The target, an IS630 family transposase from bacteria: MARAFSDDLRSRVLAASRAGLSARAAAARFGIGISTAIAWIASSRLGQLKPARQGRRRGSRLDEHEAFIAGLIEGTKDITLNEMVARLLDERGMRIGRSGLDVWLRKRGFTFKKKTAHALEQERADLLKRRQAWFDNQPDLDPARLVFIDETGLSTKMARLRGRSLRGQRCRAGIPHGHWKTTTFTGALRLSGMTAPMVLDGAMNGEAFRAYVEQVLAPTLVRGDVVIMDNLPAHKAEGVRQAIENAGCQLLFLPPYSPDFNPIEKAFSKLKALLRAKAERSVKALWDTVGEVLKLFKPNECQNYFAACGYDPV

The starting design, a 63-residue minibinder: MARFDDIDDLSEEEKEEAREEAIDYLEEYGIDIDEDYEVKVLKNGLLKIENKDGVFPIFIQRR

Co-folded model of the target and the binder:
Amino acid sequence: MARAFSDDLRSRVLAASRAGLSARAAAARFGIGISTAIAWIASSRLGQLKPARQGRRRGSRLDEHEAFIAGLIEGTKDITLNEMVARLLDERGMRIGRSGLDVWLRKRGFTFKKKTAHALEQERADLLKRRQAWFDNQPDLDPARLVFIDETGLSTKMARLRGRSLRGQRCRAGIPHGHWKTTTFTGALRLSGMTAPMVLDGAMNGEAFRAYVEQVLAPTLVRGDVVIMDNLPAHKAEGVRQAIENAGCQLLFLPPYSPDFNPIEKAFSKLKALLRAKAERSVKALWDTVGEVLKLFKPNECQNYFAACGYDPV
Amino acid sequence: MARFDDIDDLSEEEKEEAREEAIDYLEEYGIDIDEDYEVKVLKNGLLKIENKDGVFPIFIQRR
């Protein structure tokens, strides 16, 4: 809804992108901002933005609970009708049937998931099966070949102290978007330590992640390595799997909601603590500081991280 | 093997502009970058900054 551009213009930009134009080239061709073109292309890769649009509605007993119902949907993305019915009874004293709530939601234009309670139970069961399969296969993974990739936010305290070039202005109208909260560290964890580090100024996205894999990660890989990462849209960008496989390596995605299988999460806790302490001492070069900190991850410690997540040497 | 190449057809002015942008970014962190760093513009619009003795690159999303 924040986008007022015509659907025809957006369609032309997306068609140009599918034909191979970069976001910059598409923006130039159609006379729009580069950030607008990037946003449209990114949204297309994650699925189409669809305005909520359903039949019209009239008053009902649920109208006085509208703010509560909207809050349930906003706060719990995958909430089911049955769960909403239970919450309305438990927290609002409102007894309502599932079909009555469904009609009310449709009439108010919520393009809420059309999944039944049965379909949502099937999705949960599928998740549990994928987690069980991962658990069962962990002994077949050779820890010496595993390379865990993840991203974490860096502290922006230094940037925030310096980045107020628009003093005295209403910064929200013209400020650099997300700069202070989107600095990203990406790296790899092996039994031997942390490798393949990168700092990105910006939110991770598919093109940036592909550049990381091709320019930073792949040169560190050895044939037979198994690269493991979270199952995120940016990690599935075109070309990522190919770059890893061209290095003679395998790519595996962790099951969703499985930080317990991901030892790099433990390493990141230490990394962030060490970077914060070093940065407070005015170190001259950012990547020299990160490089020094990465040397503090000893093999025994990294082996403990692996073991805690189920990757023991055989 | 190179899926992301530098943009080879940049003018010397465009290369200097990218270098200045990288320097401005790093100065926000209090980092002085001398002649030993290299700035490349990748086809995806990222700036890649490498130090001669650096362990890893820094990527900057261009504005």
């Amino acid at each position: 809804m924040a986008r007022a551009f015509s659907d025809d213009l957006r369609s032309r930009v997306l068609a140009a992108s599918r034909a191979g134009l970069s976001a910059r080239a598409a923006a130039a061709r159609f006379g729009i901002g580069i950030s607008t073109a990037i946003a449209w292309i990114a949204s297309s890769r994650l699925g189409q933005l669809k305005p909520a649009r359903q039949g019209r509605r009239r008053g009902s007993r649920l109208d006085e609970h509208e703010a509560f119902i909207a809050g349930l949907i906003e706060g719990t993305k995958d909430i089911t009708l049955n769960e909403m019915v239970a919450r309305l009874l438990d927290e609002r004293g409102m007894r309502i049937g599932r079909s009555g709530l469904d009609v009310w939601l449709r009439k108010r234009g919520f393009t809420f998931k059309k999944k039944t309670a049965h379909a949502l139970e099937q999705e949960r069961a599928d998740l549990l099966k994928r987690r069980q399969a991962w658990f069962d296969n962990q002994p077949d993974l050779d820890p010496a070949r595993l390379v865990f990739i993840d991203e974490t936010g860096l502290s922006t305290k230094m940037a925030r102290l310096r980045g107020r070039s628009l003093r005295g202005q209403r910064c929200r109208a013209g400020i650099p978007h997300g700069h202070w909260k989107t600095t990203t560290f990406t790296g790899a964890l092996r039994l031997s330590g942390m490798t393949a580090p990168m700092v990105l100024d910006g939110a991770m996205n598919g093109e940036a992640f592909r550049a990381y894999v091709e320019q930073v990660l792949a040169p560190t890989l050895v044939r037979g390595d198994v690269v493991i990462m979270d199952n995120l849209p940016a990690h599935k960008a075109e070309g990522v799997r190919q770059a890893i496989e061209n290095a003679g390596c395998q790519l595996l995605f962790l099951p969703p909601y499985s930080p317990d299988f991901n030892p790099i999460e433990k390493a990141f806790s230490k990394l962030k603590a060490l970077l914060r302490a070093k940065a407070e001492r005015s170190v001259k070069a950012l990547w020299d500081t990160v490089g020094e900190v990465l040397k503090l991850f000893k093999p025994n410690e990294c082996q403990n991280y692996f073991a805690a997540c189920g990757y023991d040497p055989v | 093997m190179a899926r992301f190449d530098d943009i080879d057809d940049l003018s010397e002015e465009e290369k200097e502009e990218a270098r200045e942008e990288a320097i401005d970014y790093l100065e926000e962190y209090g980092i002085d970058i001398d002649e030993d760093y290299e700035v490349k513009v990748l086809k995806n619009g990222l700036l890649k900054i490498e130090n001669k003795d650096g362990v890893f690159p820094i990527f900057i999303q261009r504005r």

The site comprised target strand residues F185 and M198 to D201, helical stretches spanning E207 to V216 and K284 to L294, and nearby loops. Below, residues numbered up to 63 are the binder's and all higher numbers are the target's. Every structure and effect reported was predicted by computer, not measured. Each design was made from the best so far, the incumbent, and compared with it.

## Design 1: L46Y, I58L

L46, in the binder's second strand, and I58, in its third, had no assignable contacts, because the starting design could not be placed reliably. With both changes, the target was predicted to be engaged better, and this design became the incumbent. Y46 lay against L200, E207 and A208 and hydrogen-bonded to N205, while L58 met V199, V283 and W287. Tyrosine's ring and hydroxyl plausibly suited that partly polar patch, although neither change was tested alone.

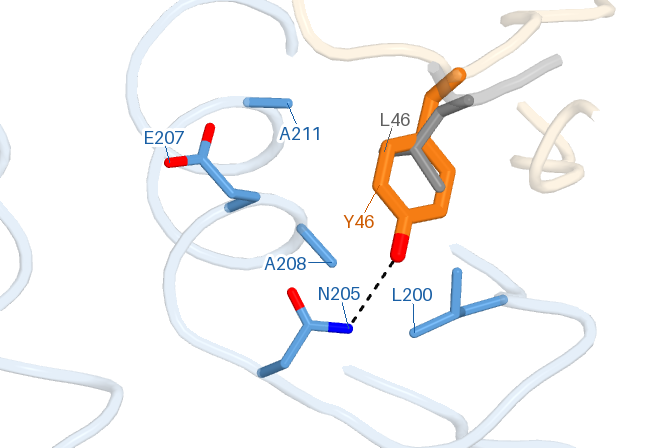
L46Y near L200, N205, E207 and A208, with the old side chain gray, the new one orange and target residues blue. Only one of the repeated predictions is pictured each time, with dashes for its possible hydrogen bonds; only those that persist from model to model count as bonds in the text.

## Design 2: Y37M, K48L, G54E, F59L

First-strand Y37 had touched W287, second-strand K48 had hydrogen-bonded to Q215's backbone, and loop residue G54 had no lasting partner. Third-strand F59 had contacted M198, L200, A211, Y212 and V216, its backbone pairing with V199 and D201. The variant was a stronger predicted binder, and all four changes were kept.

The binder shifted. L59 retained the backbone pairing and nestled among M198, L200, A208 and A211, L48 met Q215 and V216, and M37 and E54 made no steady contact. The leucines may have fitted this largely nonpolar surface better.

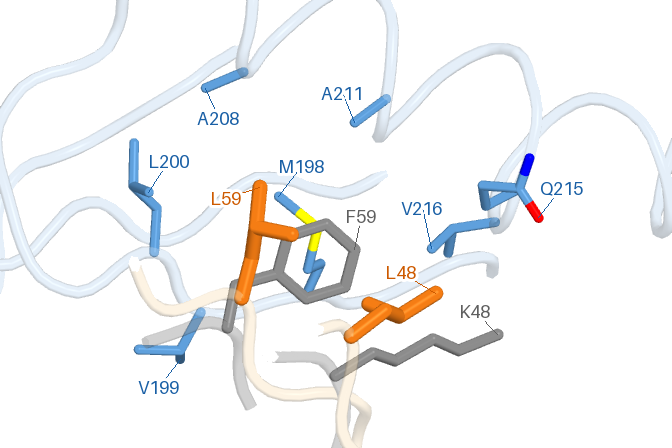
F59L and K48L beside target M198, L200, A211, Q215 and V216.

## Design 3: L59F

This change restored phenylalanine where L59 had sat between the target's strand and helix. Its computed binding was judged far worse, so L59 stayed. No reliable placement emerged. Phenylalanine had been tolerated in design 1, so its bulk probably conflicted with the arrangement adopted since.

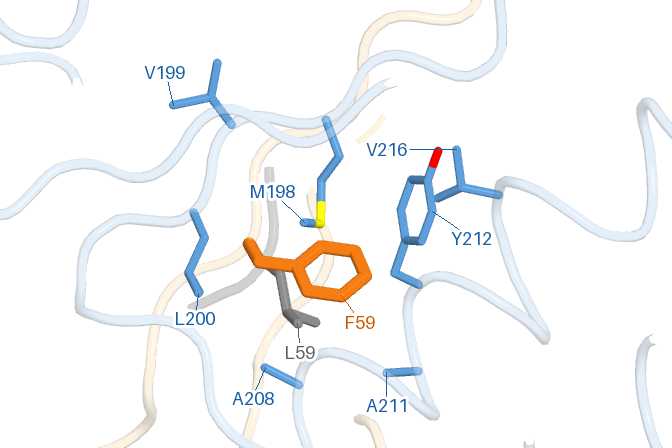
L59F beside target M198, L200, A211 and Y212.

## Design 4: V55D

Loop residue V55 had rested against W287. The variant showed improved predicted binding and became the incumbent. D55 only grazed P197, but the binder moved: I49 reached W287, Y29 replaced Y25 in hydrogen-bonding to D201, and K40 bonded to Q215. The benefit probably came from this repositioning.

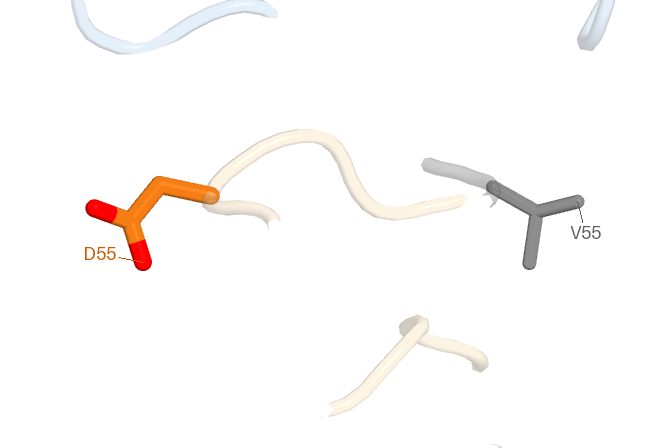
V55D, with the old binder laid onto the new pose.

## Design 5: R3K, N51H

R3, in the opening loop, had no steady contact, and second-strand N51 had brushed W287. With both changes, the complex was expected to be less stable, and neither was kept. K3 formed a salt bridge with E214, but H51 lost touch with the target. A shift also separated K40 from Q215, P57 from V216 and L58 from V283, perhaps outweighing the new bridge.

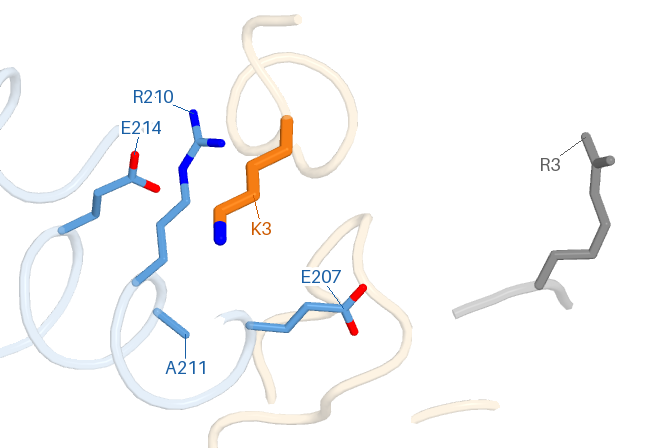
R3K near target R210 and E214, with the old binder laid onto the new pose.

## Design 6: N51H

Here N51, at the edge of W287, changed alone. With histidine in place, the modelled binder engaged the target less well, and the incumbent stood. H51 still only skimmed W287, while a shift removed the K40–Q215, I49–W287 and P57–V216 contacts. In this background, histidine apparently unsettled the wider interface.

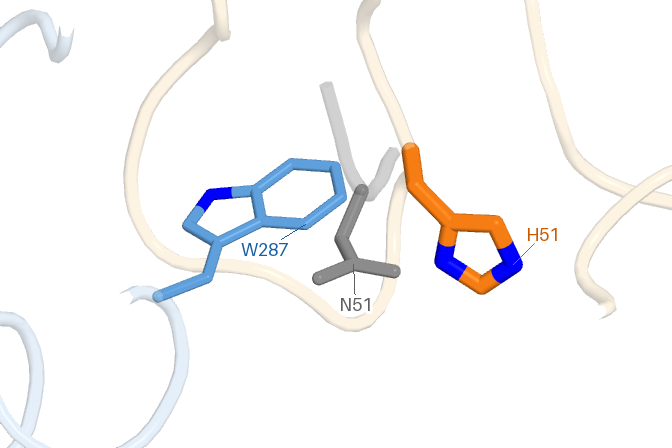
N51H beside target W287.

## Design 7: A18V, N44Q

A18, in the binder's helix, had no regular partner, while loop residue N44 had touched E207. The variant was predicted to be an equivalent binder and was not adopted. V18 stayed out of contact and Q44 still met E207, suggesting that either amide served there.

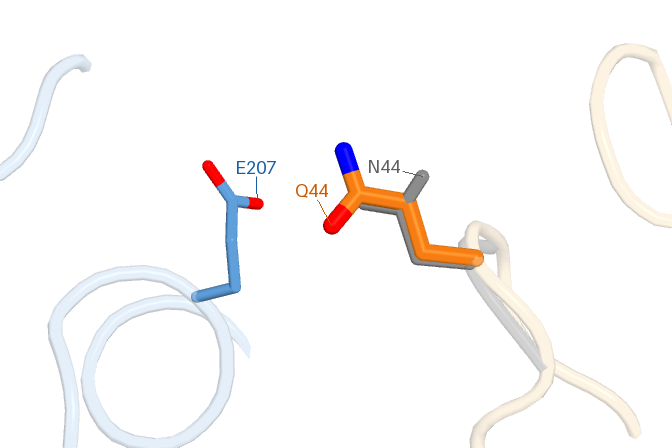
N44Q beside target E207.

## Design 8: A2P, E28D, N44Q, N51H

Loop residue A2 and helix residue E28 had lacked steady contacts, N44 had met E207, and N51 had grazed W287. Predicted binding was judged better, and all four changes were carried forward.

P2 brushed E214, D28 remained free, Q44 stayed against E207, and H51 now rested on W287. Histidine had hurt on its own, so its companions may have helped it settle against the tryptophan ring. No single change could be credited.

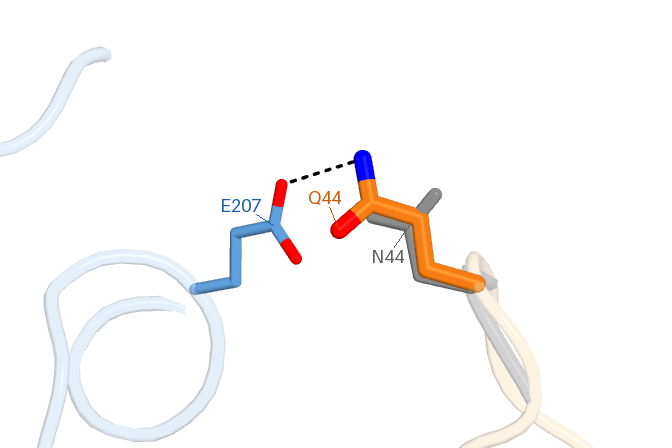
N44Q next to target E207.

## Design 9: P2N, Y29Q, P57A, L58R

P2 had skimmed E214, and helix residue Y29 had hydrogen-bonded to K181 and D201. Loop residue P57 had covered M198 and V216, and L58 had covered V199 and W287. The variant showed reduced predicted binding and was dropped.

N2 and Q29 had no steady partners. A57 added a backbone hydrogen bond to P197 but lost V216, and R58 traded V199 for a salt bridge with D201. The new polar contacts seemingly could not repay the lost packing and tyrosine hydrogen bonds.

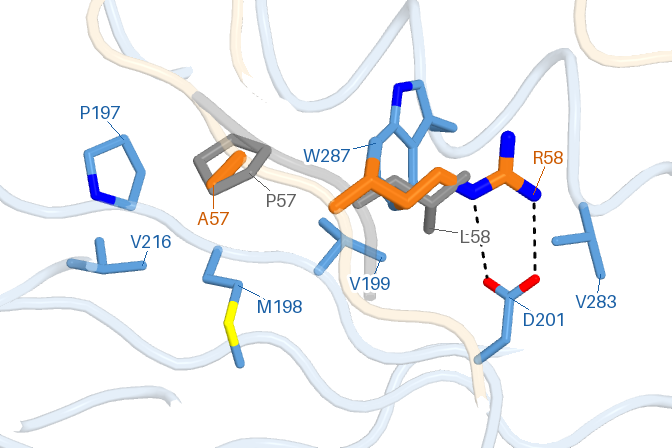
P57A and L58R near target P197, V199, D201, V216 and W287.

## Design 10: P2V, H51V, L59W, I60N

P2 and third-strand I60 had lightly touched E214 and D201, respectively. H51 had leaned on W287, and L59 on M198, L200 and A208. The resulting complex was expected to be far less stable, so the incumbent remained. The binder could not be positioned with confidence. Oversized tryptophan at 59 was a likely cause, echoing L59F, though the other changes may have contributed.

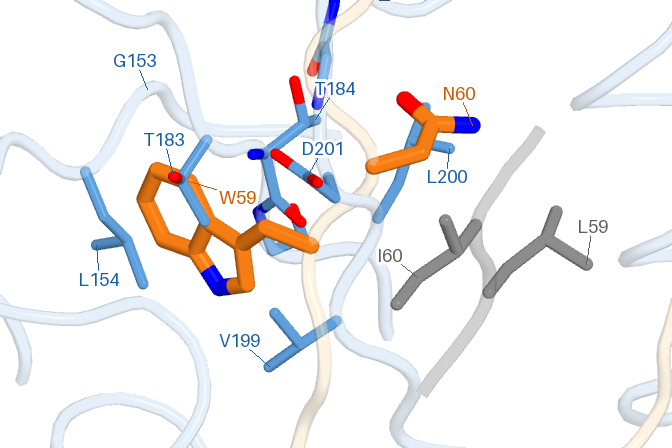
L59W and I60N laid onto the earlier pose, near target F185, V199, L200 and D201.

## Design 11: Y29N, L42V, F56H, L59Q

Y29 had bonded to K181 and D201, first-strand L42 had touched Q215, and L59 had filled its nonpolar niche. Loop residue F56 had occupied a pocket lined by P197, M198, V199, W287, V290, G291 and L294. With these changes, predicted engagement was far worse, and none was kept. No dependable complex emerged, plausibly because polar groups at 56 and 59 were costly to bury.

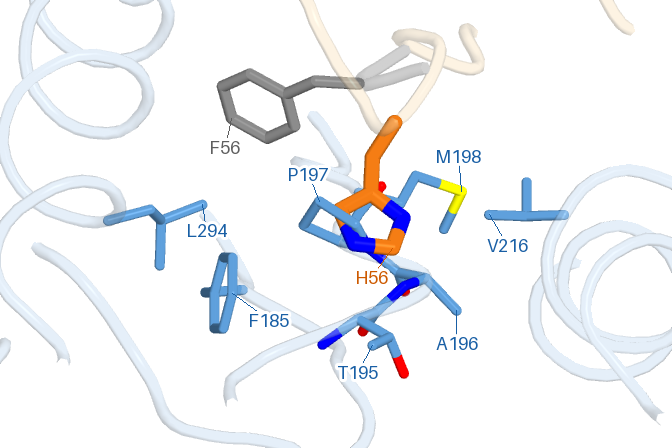
F56H laid onto the earlier pose, near target F185, P197, M198 and L294.

## Design 12: F56W

Only F56, seated in that hydrophobic pocket, changed. Set against the incumbent, the variant was a weaker predicted binder, so phenylalanine stayed. W56 kept P197, W287 and G291 and added a hydrogen bond to W287's backbone, but lost M198, V199, V290 and L294. The larger ring probably could not sit as deeply.

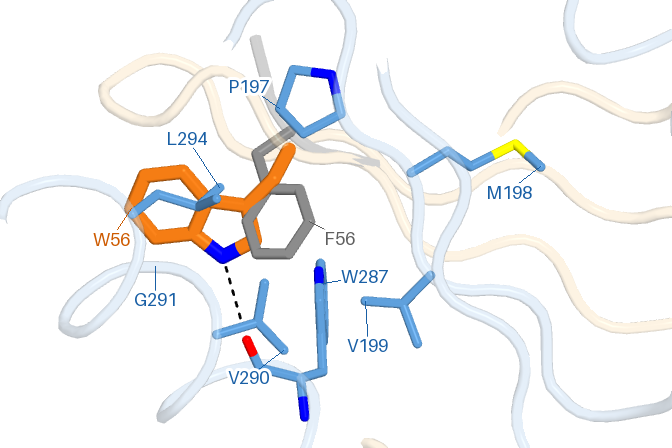
F56W among target P197, V199, W287, G291 and L294.

## Design 13: Y25V

Helix residue Y25 had no persistent target contact in the incumbent. The variant's modelled binding was judged worse, and it was discarded. V25 grazed D201, and the binder shifted, parting Y29 from K181 and both I49 and H51 from W287. The tyrosine may have helped orient the helix.

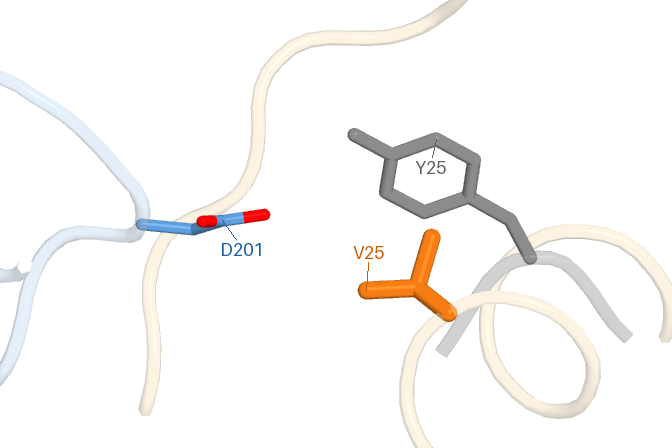
Y25V near target D201, with the old binder laid onto the new pose.

## Design 14: Y25V, D32P

Like Y25, loop residue D32 had lacked a steady partner. The variant showed reduced computed binding, leaving the incumbent in place. P32 met K284 and V25 made no lasting contact, while the Y29–K181 and H51–W287 contacts again vanished as the binder moved. Proline apparently did not offset the loss of Y25.

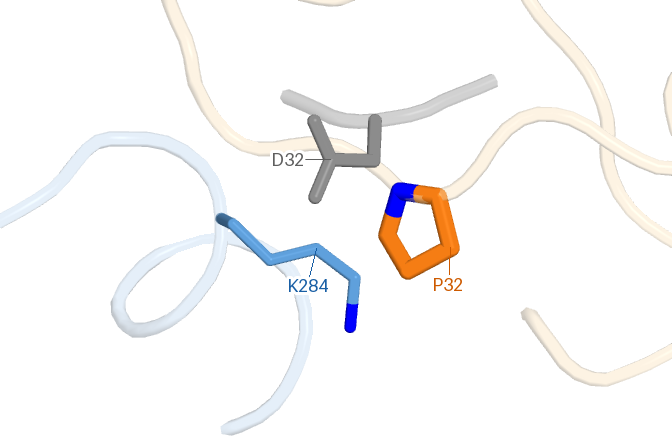
D32P near target K284, with the old binder laid onto the new pose.

## Design 15: R3N, K40Y, F56M, L58Y

R3 had brushed E214 and Q215, and first-strand K40 had brushed Q215. F56 had filled its pocket, and L58 had covered V199 and W287. With these changes, the complex was expected to be about as stable as before, and the incumbent was retained.

N3 made a backbone hydrogen bond to Q215, and Y40 had no steady contact. M56 held much of the pocket and reached F185, while Y58 kept leucine's partners. Flexible, nonpolar methionine seemed an adequate substitute, although gains and losses may have cancelled.

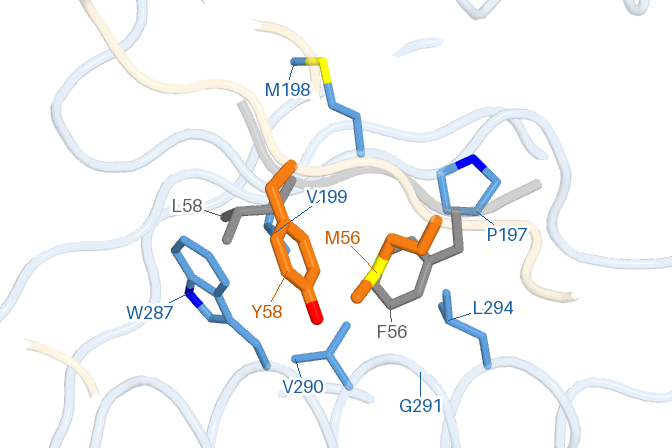
F56M and L58Y among target P197, M198, V199, W287 and V290.

## What the predictions favored

Design 8 was the best overall, with a confidently modelled interface and far better predicted binding than the start. It carried A2P, E28D, Y37M, N44Q, L46Y, K48L, N51H, G54E, V55D, I58L and F59L.

Its sequence: MPRFDDIDDLSEEEKEEAREEAIDYLEDYGIDIDEDMEVKVLKQGYLLIEHKDEDFPLLIQRR

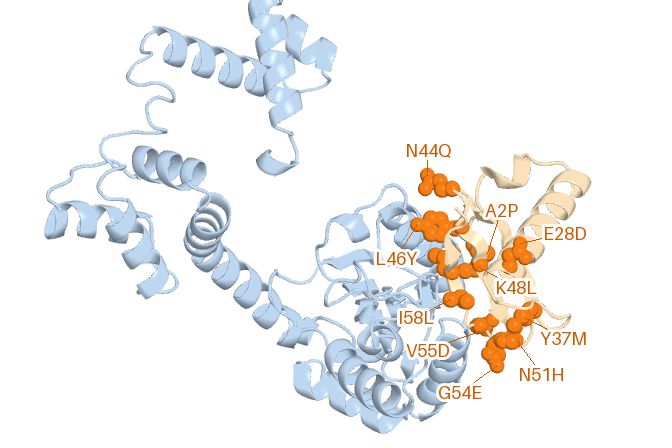
The final complex, with the target pale blue, the binder pale orange and side chains that differ from the start as orange spheres.

The predictions favored a hydrophobic segment at binder positions 56 to 59, its backbone paired with target V199 and D201. Position 56 suited phenylalanine, or perhaps methionine, followed by proline at 57, leucine or possibly tyrosine at 58, and leucine at 59. Around this core, tyrosines at 29 and 46 supplied hydrogen bonds, L42 and L48 covered target Q215, and I49 and H51 covered target W287, though histidine depended on its background.

The predictions disfavored tryptophan at 56, aromatic bulk at 59 and replacing Y25 with valine. Polar residues at 56 and 59 also looked risky, although they were tested only in combination, and neither design that gained a salt bridge while losing nonpolar contacts came out ahead.